# Designing a nanobody against ribosomal protein L23a

Target, ribosomal protein L23a: MKKIEDNNTLVFIVEVKANKHQIKQAVKKLYDIDVAKVNTLIRPDGEKKAYVRLTPDYDALDVANKIGII

Starting nanobody, numbered sequentially along the chain: QVQLVESGGGVVQPGRSLRLSCAASGSISSFKVLGWYRQAPGKQRELVASIATIVGITNYADSVKGRFTISRDNSKNTMYLQMNSLKPEDTAVYYCYASLNGRPYPSPDDPNAYWGQGTQVTVSS

A model of the two together, with the target as the first chain:
């Protein structure tokens, strides 16, 4: 699964019941980063993906490396 | 305090499955991140899988993705690692951990993180 997308965005798998606000707050608290926007989709296999765009002060590749998802 | 005890390790042939368990002496619902690390001889400890308890954010090492699944059962205060299609390179001591502050990569000295003692998994023909 691709963990980084274009436009400074990290990709996470989350619980289906989690809404965008919960995801934004969880990511901010878990990783000490600022989040510009969250978009979600549910794949055909039932997994929910969260696309978490970071603010310009944070680089998605650097954050992914620092938190150990790559 | 909270104690974590791993079980389910053993010696298995390549291609087989194991399920590791991590039982907690206290409630696991108070932790923000639960996870598994492993350490092979002569290597640094590496993240295998983690799950955030609030929104269920999961992370897997690329080497185990699609083969391993992390899960939890709050009613049993237990988390699990289902390991399918095991390979010799999966041989390691597996440690469960639980973090109060949500850090997926806790330091050894982090007062908000708890570690188990480890369970050996050996994959060999």
């Amino acid at each position: 699964m691709k963990k980084i997308e274009d436009n400074n965005t990290l990709v996470f798998i989350v619980e289906v019941k989690a809404n965008k606000h919960q995801i934004k707050q969880a990511v901010k608290k878990l990783y000490d980063i600022d989040v510009a926007k969250v978009n979600t989709l549910i794949r055909p296999d039932g997994e929910k993906k969260a696309y978490v765009r970071l603010t310009p002060d944070y680089d998605a590749l650097d954050v992914a490396n620092k938190i150990g998802i790559i | 305090q909270v104690q974590l005890v791993e079980s389910g390790g053993g010696v298995v042939q390549p291609g087989r499955s194991l399920r590791l368990s991590c039982a907690a002496s206290g409630s696991i619902s108070s932790f923000k991140v639960l996870g598994w690390y492993r350490q092979a001889p002569g290597k640094q400890r590496e993240l295998v899988a983690s799950i955030a308890t609030i929104v269920g954010i999961t992370n897997y090492a690329d080497s185990v993705k699609g083969r391993f699944t992390i899960s939890r059962d709050n009613s049993k205060n237990t988390m699990y690692l289902q390991m399918n299609s095991l390979k010799p390179e999966d041989t390691a001591v597996y440690y469960c951990y639980a973090s109060l502050n949500g850090r997926p990569y806790p330091s050894p000295d982090d007062p908000n993180a708890y570690w188990g003692q480890g369970t050996q998994v050996t994959v060999s023909s």

All structures and effects on binding described here are computed predictions, not measurements.

## 1. Arg103→Ile

Q: Arg103, in the binder's CDR3 loop, has no lasting contact with the target. What happens when hydrophobic isoleucine takes its place?

A: Predicted binding is essentially unchanged, and the starting design remains the running best. Ile103 does not engage the target either, which probably explains the indifference.

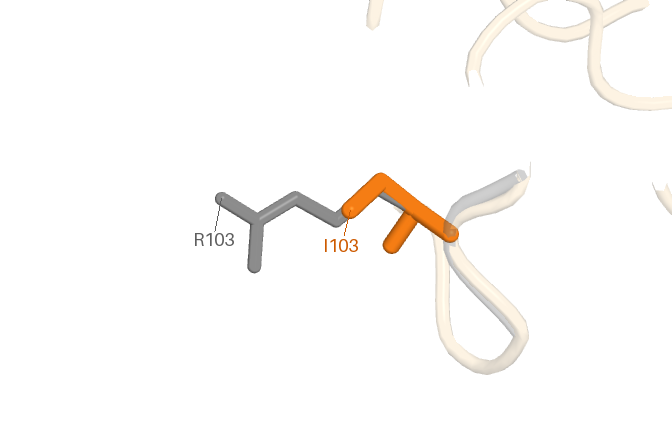
Arg103→Ile, with no target residue near enough to draw; close-ups show the old side chain in gray, the new one in orange and any target residues in blue. Here and below, any dashes link polar atoms that lie close in one sampled model; the discussion ignores those that don't recur across predictions.

## 2. Gly56→Tyr and Gly102→Lys

Q: Gly56 in CDR2 grazes the target's Ile13, Val14 and Glu15, while Gly102 in CDR3 brushes its Leu30. What do tyrosine at 56 and lysine at 102 do together?

A: The pair is predicted to destabilize the complex and is dropped. The variant has no reliable placement on the target. Either side chain might crowd the interface, but their effects cannot be separated here.

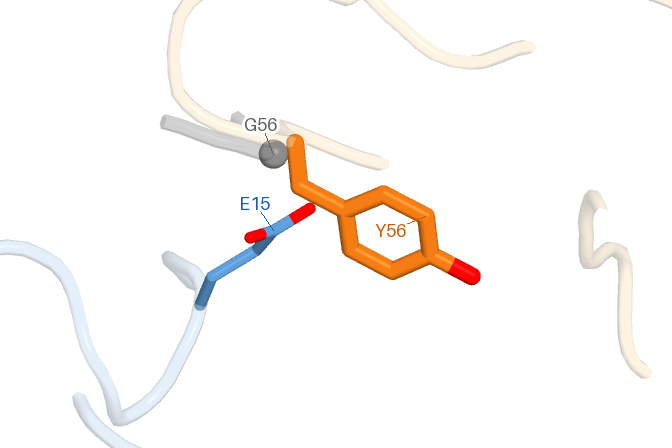
Gly56→Tyr beside the target's Glu15.

## 3. Gly56→Asp

Q: Suppose only the binder's Gly56 changes, putting aspartate beside target residues Ile13 to Glu15. How does that compare?

A: This is a poorer predicted binder than the running best, and its binding geometry is uncertain. Repulsion from the target's Glu15 could contribute, though the position may simply lack room for a side chain.

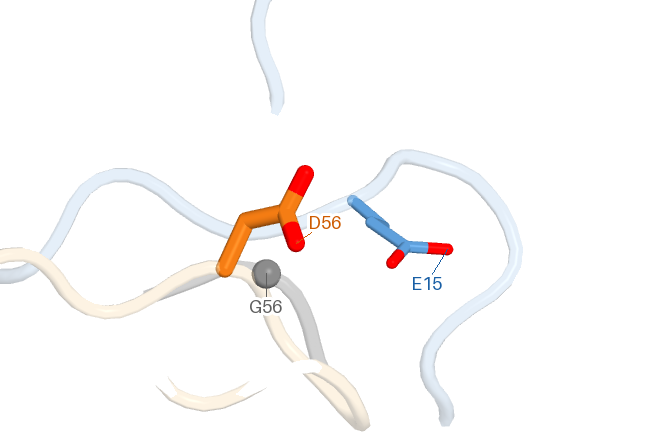
Gly56→Asp next to the target's Glu15.

## 4. Ile57→Arg

Q: Ile57 in CDR2 rests against the target's Phe12. What follows from replacing it with arginine?

A: The mutation is predicted to destabilize the complex, so isoleucine stays. No dependable bound arrangement emerges. A long, charged side chain is probably a poor substitute for compact hydrocarbon on this nonpolar surface.

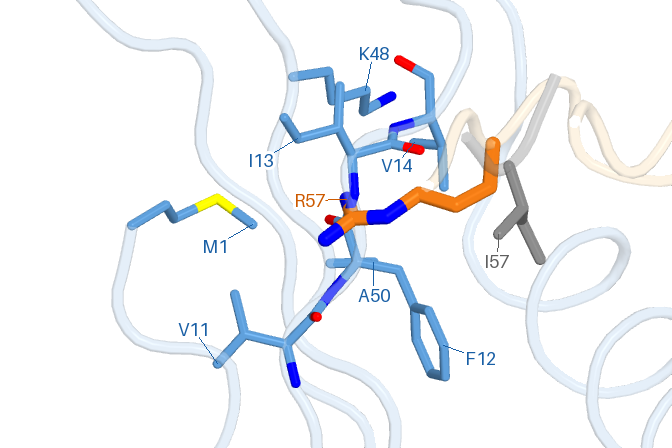
Ile57→Arg overlaid on the earlier pose, near target residues including Phe12, Ile13, Val14 and Lys48.

## 5. Val55→Asp and Thr58→Tyr

Q: In CDR2, Val55 nestles against the target's Ala18, Gln22 and Ala26 and shares a backbone hydrogen bond with its Glu15. The binder's Thr58 makes a similar bond with target Ile13. What if Val55 becomes aspartate and Thr58 tyrosine?

A: The result is a poorer predicted binder, and neither mutation is kept. Its contacts cannot be assigned with confidence. Burying a charge in valine's place is plausibly costly, although the bulky tyrosine could also be responsible.

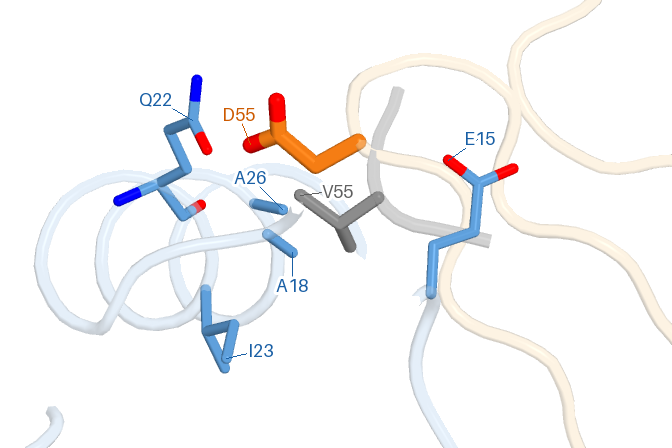
Val55→Asp among the target's Glu15, Ala18, Gln22, Ile23 and Ala26.

## 6. Ile57→Val

Q: Valine is one carbon smaller than isoleucine. How does it serve in place of the binder's Ile57, against the target's Phe12?

A: The trim is predicted to destabilize the complex, leaving the starting design as the running best. The nanobody's placement becomes uncertain. Since both residues are hydrophobic, the exact fit seems to matter.

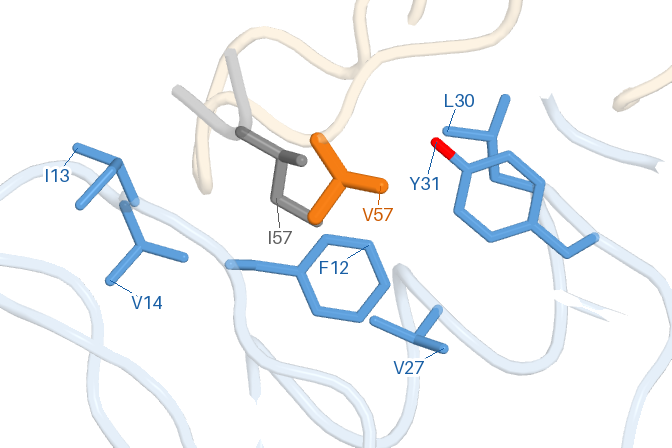
Ile57→Val with the target's Phe12, Val14, Val27, Leu30 and Tyr31.

## 7. Gly102→Leu

Q: Gly102 in CDR3 only skims Leu30 on a target helix. What does leucine do at this position?

A: It is predicted to stabilize the complex, and this variant becomes the running best. Leu102 lies against the target's Ala26, Lys29 and Leu30, probably covering nonpolar helix surface that glycine leaves open. Even lysine offers such surface along its hydrocarbon stem.

The nanobody also shifts. Its Ile54 now meets target Gln22, its Ile57 reaches target Val14, and its framework Lys65 leaves target Met1 to hydrogen-bond with the backbone of target Gly68. The backbone bond between binder Thr58 and target Ile13 is lost. The gain may reflect this whole rearrangement.

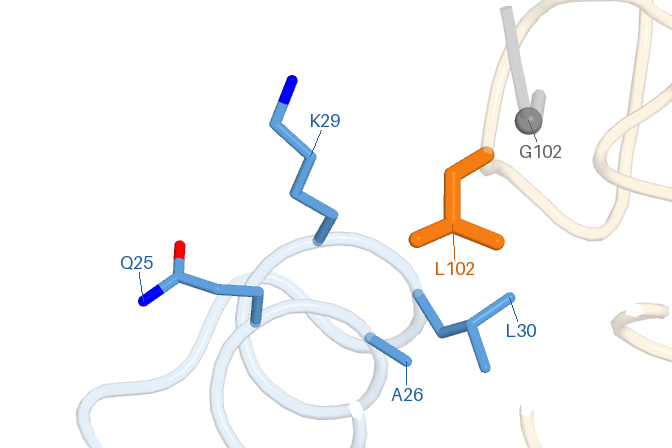
Gly102→Leu beside the target's Gln25, Ala26, Lys29 and Leu30.

## 8. Ile57→Met

Q: With Leu102 in place, the binder's Ile57 touches the target's Phe12, Val14 and Leu30. How does methionine fare there?

A: Methionine gives a poorer predicted binder and is set aside. No trustworthy bound structure results. Its flexible, unbranched chain may fill this hydrophobic space less snugly than isoleucine does.

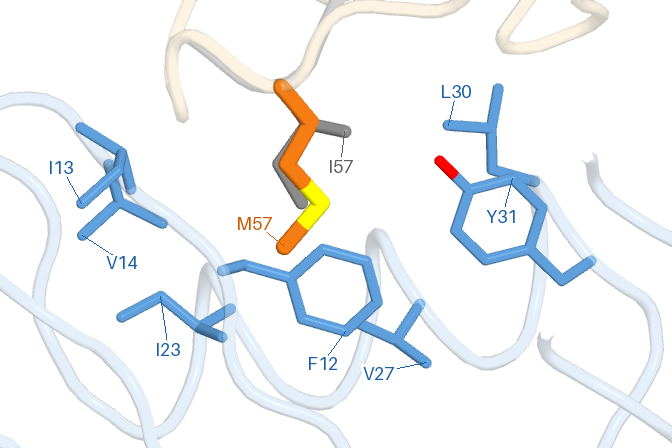
Ile57→Met amid target residues including Phe12, Val14, Ile23 and Leu30.

## 9. Asn59→Phe

Q: In the running best, Asn59 of CDR2 hydrogen-bonds to the target's Tyr31. What is the effect of substituting phenylalanine?

A: The substitution is predicted to destabilize the complex, so asparagine is retained. Phe59 contacts target Ile67 and binder Ile57 picks up target Tyr31, but binder Leu102 loses target Leu30. The ring cannot make asparagine's side-chain hydrogen bonds, and the new contacts apparently fail to repay the losses.

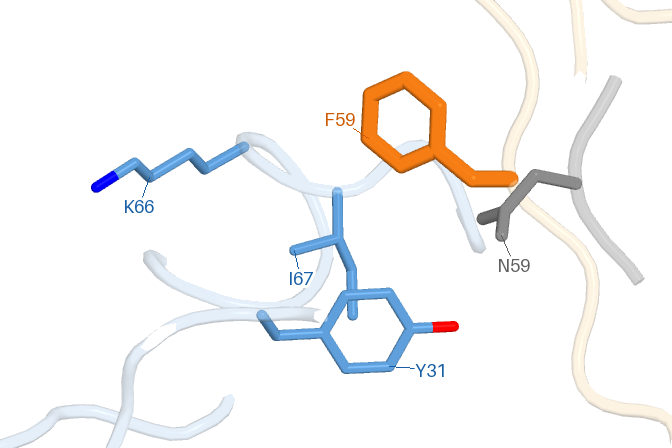
Asn59→Phe near the target's Tyr31, Lys66 and Ile67.

## 10. Ala52→Glu and Asn112→Asp

Q: Ala52 in CDR2 touches the target's Leu30, whereas Asn112 in CDR3 has no consistent target partner. What comes of changing them to glutamate and aspartate, respectively?

A: The complex is predicted to be about as stable as before, and neither mutation is carried forward. Glu52 still touches Leu30, perhaps through its methylene groups, and Asp112 remains unengaged. Binder Val55 gains target Val14 while binder Leu102 loses target Ala26, changes that may offset each other.

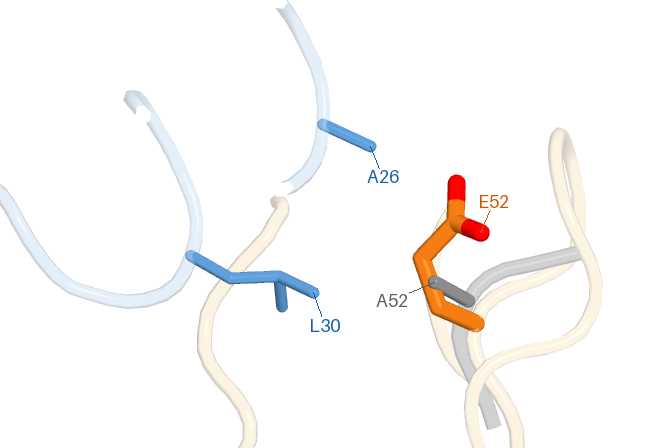
Ala52→Glu with the target's Ala26 and Leu30.

## 11. Val55→Ile

Q: The binder's Val55 now sits among the target's Ala18, Gln22, Ile23 and Ala26, keeping its backbone bond to Glu15. What does isoleucine's extra carbon do?

A: It makes a far poorer predicted binder, so valine stays. The variant finds no well-defined position on the target. Valine probably fills this niche already, and extra bulk could push the bonded backbones apart.

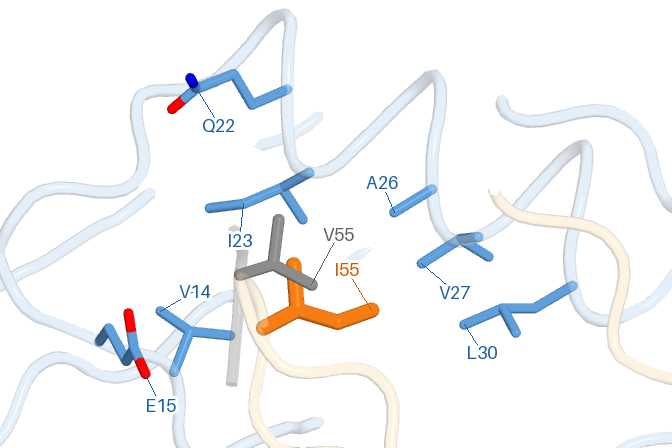
Val55→Ile surrounded by target residues including Glu15, Gln22, Ile23 and Ala26.

## 12. Gly56→Phe

Q: In the running best, the binder's Gly56 lightly contacts the target's Ile13 and Glu15. What happens with phenylalanine here?

A: The mutation is predicted to destabilize the complex severely and is discarded. The bound geometry is unresolved. Because an uncharged ring and a charged aspartate both do poorly, tight space or a backbone shape suited to glycine is a likelier explanation than charge alone.

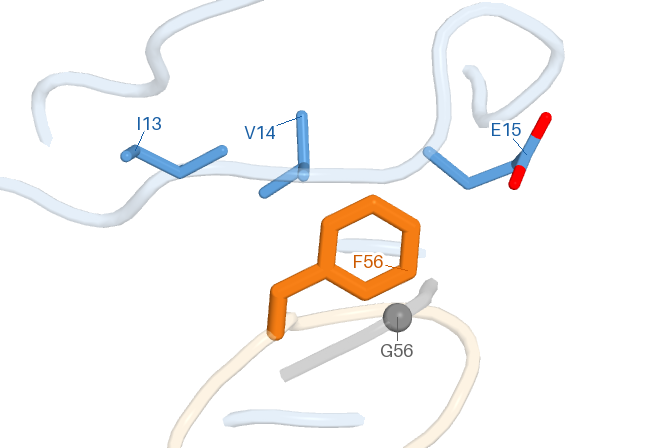
Gly56→Phe alongside the target's Ile13, Val14 and Glu15.

## 13. Ile57→Leu

Q: Leucine has isoleucine's atoms, branched differently. How does it compare at binder position 57, where isoleucine meets the target's Phe12, Val14 and Leu30?

A: Leucine yields a poorer predicted binder, and the running best stands. Leu57 keeps Phe12 but exchanges Val14 and Leu30 for target Val27. The target's Tyr31 hydrogen-bonds to the backbone of binder Thr58 instead of to Asn59, and binder Leu102 loses target Leu30. Alongside arginine, valine and methionine, this suggests that the site selects for isoleucine's particular shape.

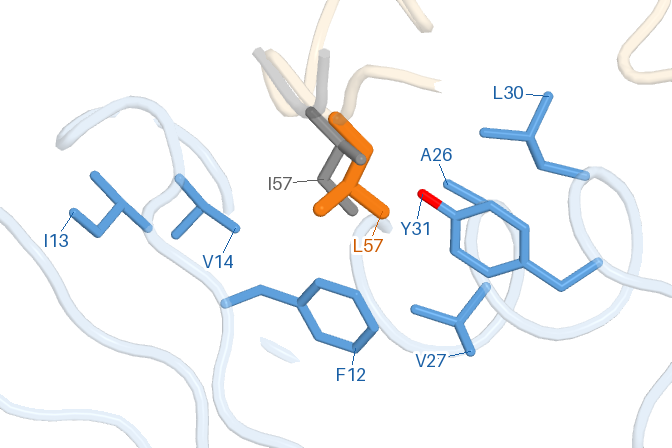
Ile57→Leu with the target's Phe12, Val14, Val27, Leu30 and Tyr31.

## 14. Gly56→Ala and Asn59→Asp

Q: The binder's Gly56 skirts target Ile13 and Glu15, and its Asn59 hydrogen-bonds to target Tyr31. What do alanine at 56 and aspartate at 59 bring?

A: Together they are predicted to destabilize the complex greatly, and both are dropped. No credible placement is found. Trouble from alanine would fit the other variants at 56, but the new charge at 59 may matter too.

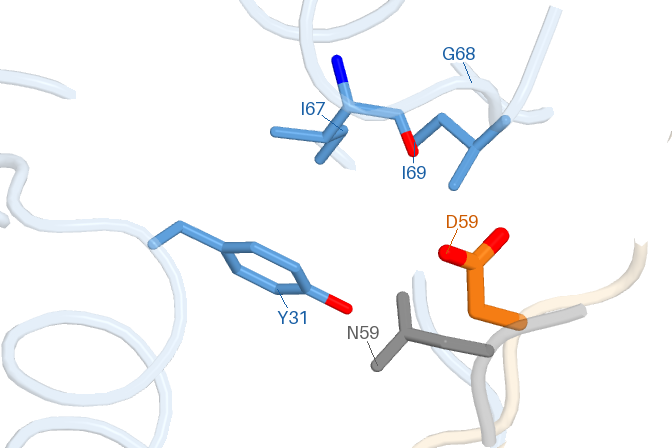
Asn59→Asp near the target's Tyr31, Ile67, Gly68 and Ile69.

## 15. Pro106→Val

Q: Pro106 in CDR3 makes no persistent contact with the target. What results from changing it to valine?

A: The variant is a better predicted binder and becomes the running best, adding Val106 to Leu102. Valine has no regular target partner either, so contacts do not explain the gain. Removing proline's backbone constraint might let the loop settle more favorably.

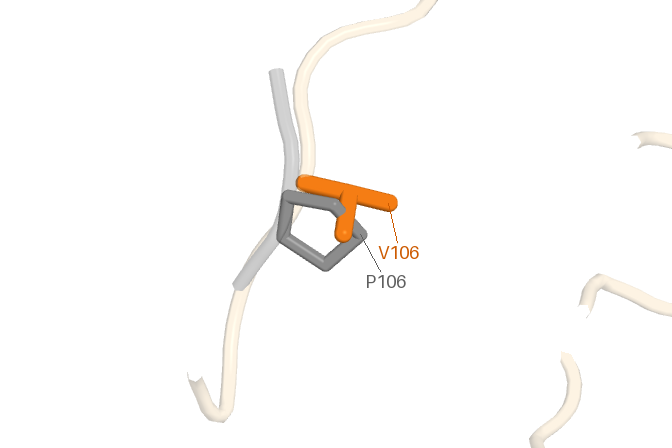
Pro106→Val, with no target residue close enough to appear.

## 16. Lys32→Asp and Pro104→Phe

Q: Lys32 in CDR1 has no sustained target contact, while Pro104 in CDR3 leans on the target's Leu30. What happens with aspartate at 32 and phenylalanine at 104?

A: The pair is predicted to stabilize the complex greatly, and both join the running best. Phe104 contacts the target's Leu30 and Tyr31, while Asp32 remains unengaged. An aromatic ring plausibly suits this hydrophobic patch, and the charge reversal might act at a distance on the lysine-rich helix. Neither mutation is tested alone, so neither can take the credit.

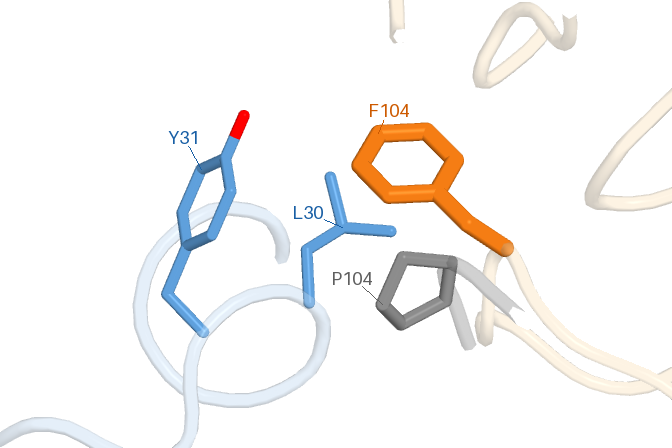
Pro104→Phe beside the target's Leu30 and Tyr31.

## The final design

The overall best carries Lys32→Asp, Gly102→Leu, Pro104→Phe and Pro106→Val. It is a far better predicted binder than the start, with a confidently modelled interface.

Final sequence: QVQLVESGGGVVQPGRSLRLSCAASGSISSFDVLGWYRQAPGKQRELVASIATIVGITNYADSVKGRFTISRDNSKNTMYLQMNSLKPEDTAVYYCYASLNLRFYVSPDDPNAYWGQGTQVTVSS

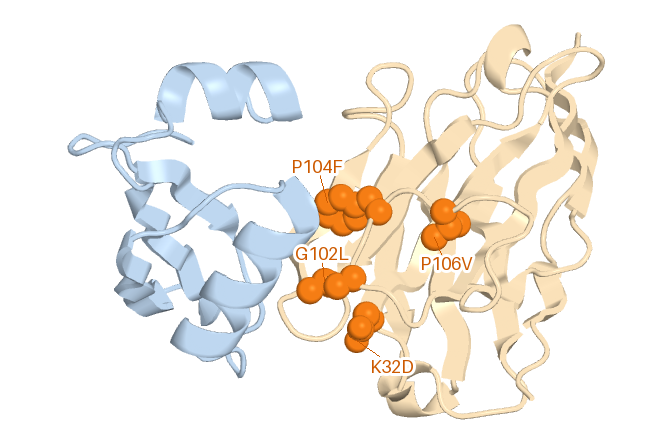
The whole final complex, with the target in pale blue, the binder in pale orange and side chains that differ from the start as orange spheres.

## What this target wants from a binder

The predictions favor preserving the close fit of CDR2. That means valine at 55, with its backbone bonded to target Glu15, glycine at 56, and isoleucine at 57 against target Phe12, Val14 and Leu30. Asparagine is preferred to phenylalanine at 59. Around this core, binder Ala52 and Ile54 touch target Leu30 and Gln22, respectively. In the framework, Arg72 forms a salt bridge with target Glu15, and Lys65 hydrogen-bonds to the backbone of target Gly68.

In CDR3, the predictions favor hydrophobic coverage of the target helix from Ala26 to Tyr31, using leucine at 102 and phenylalanine at 104, the latter supported only together with Asp32. Valine is also preferred to proline at 106, for reasons that remain unclear.

The predictions argue against adding a side chain at binder position 56, introducing charge from 55 to 57, or assuming that similar hydrophobic residues are interchangeable at 55 and 57.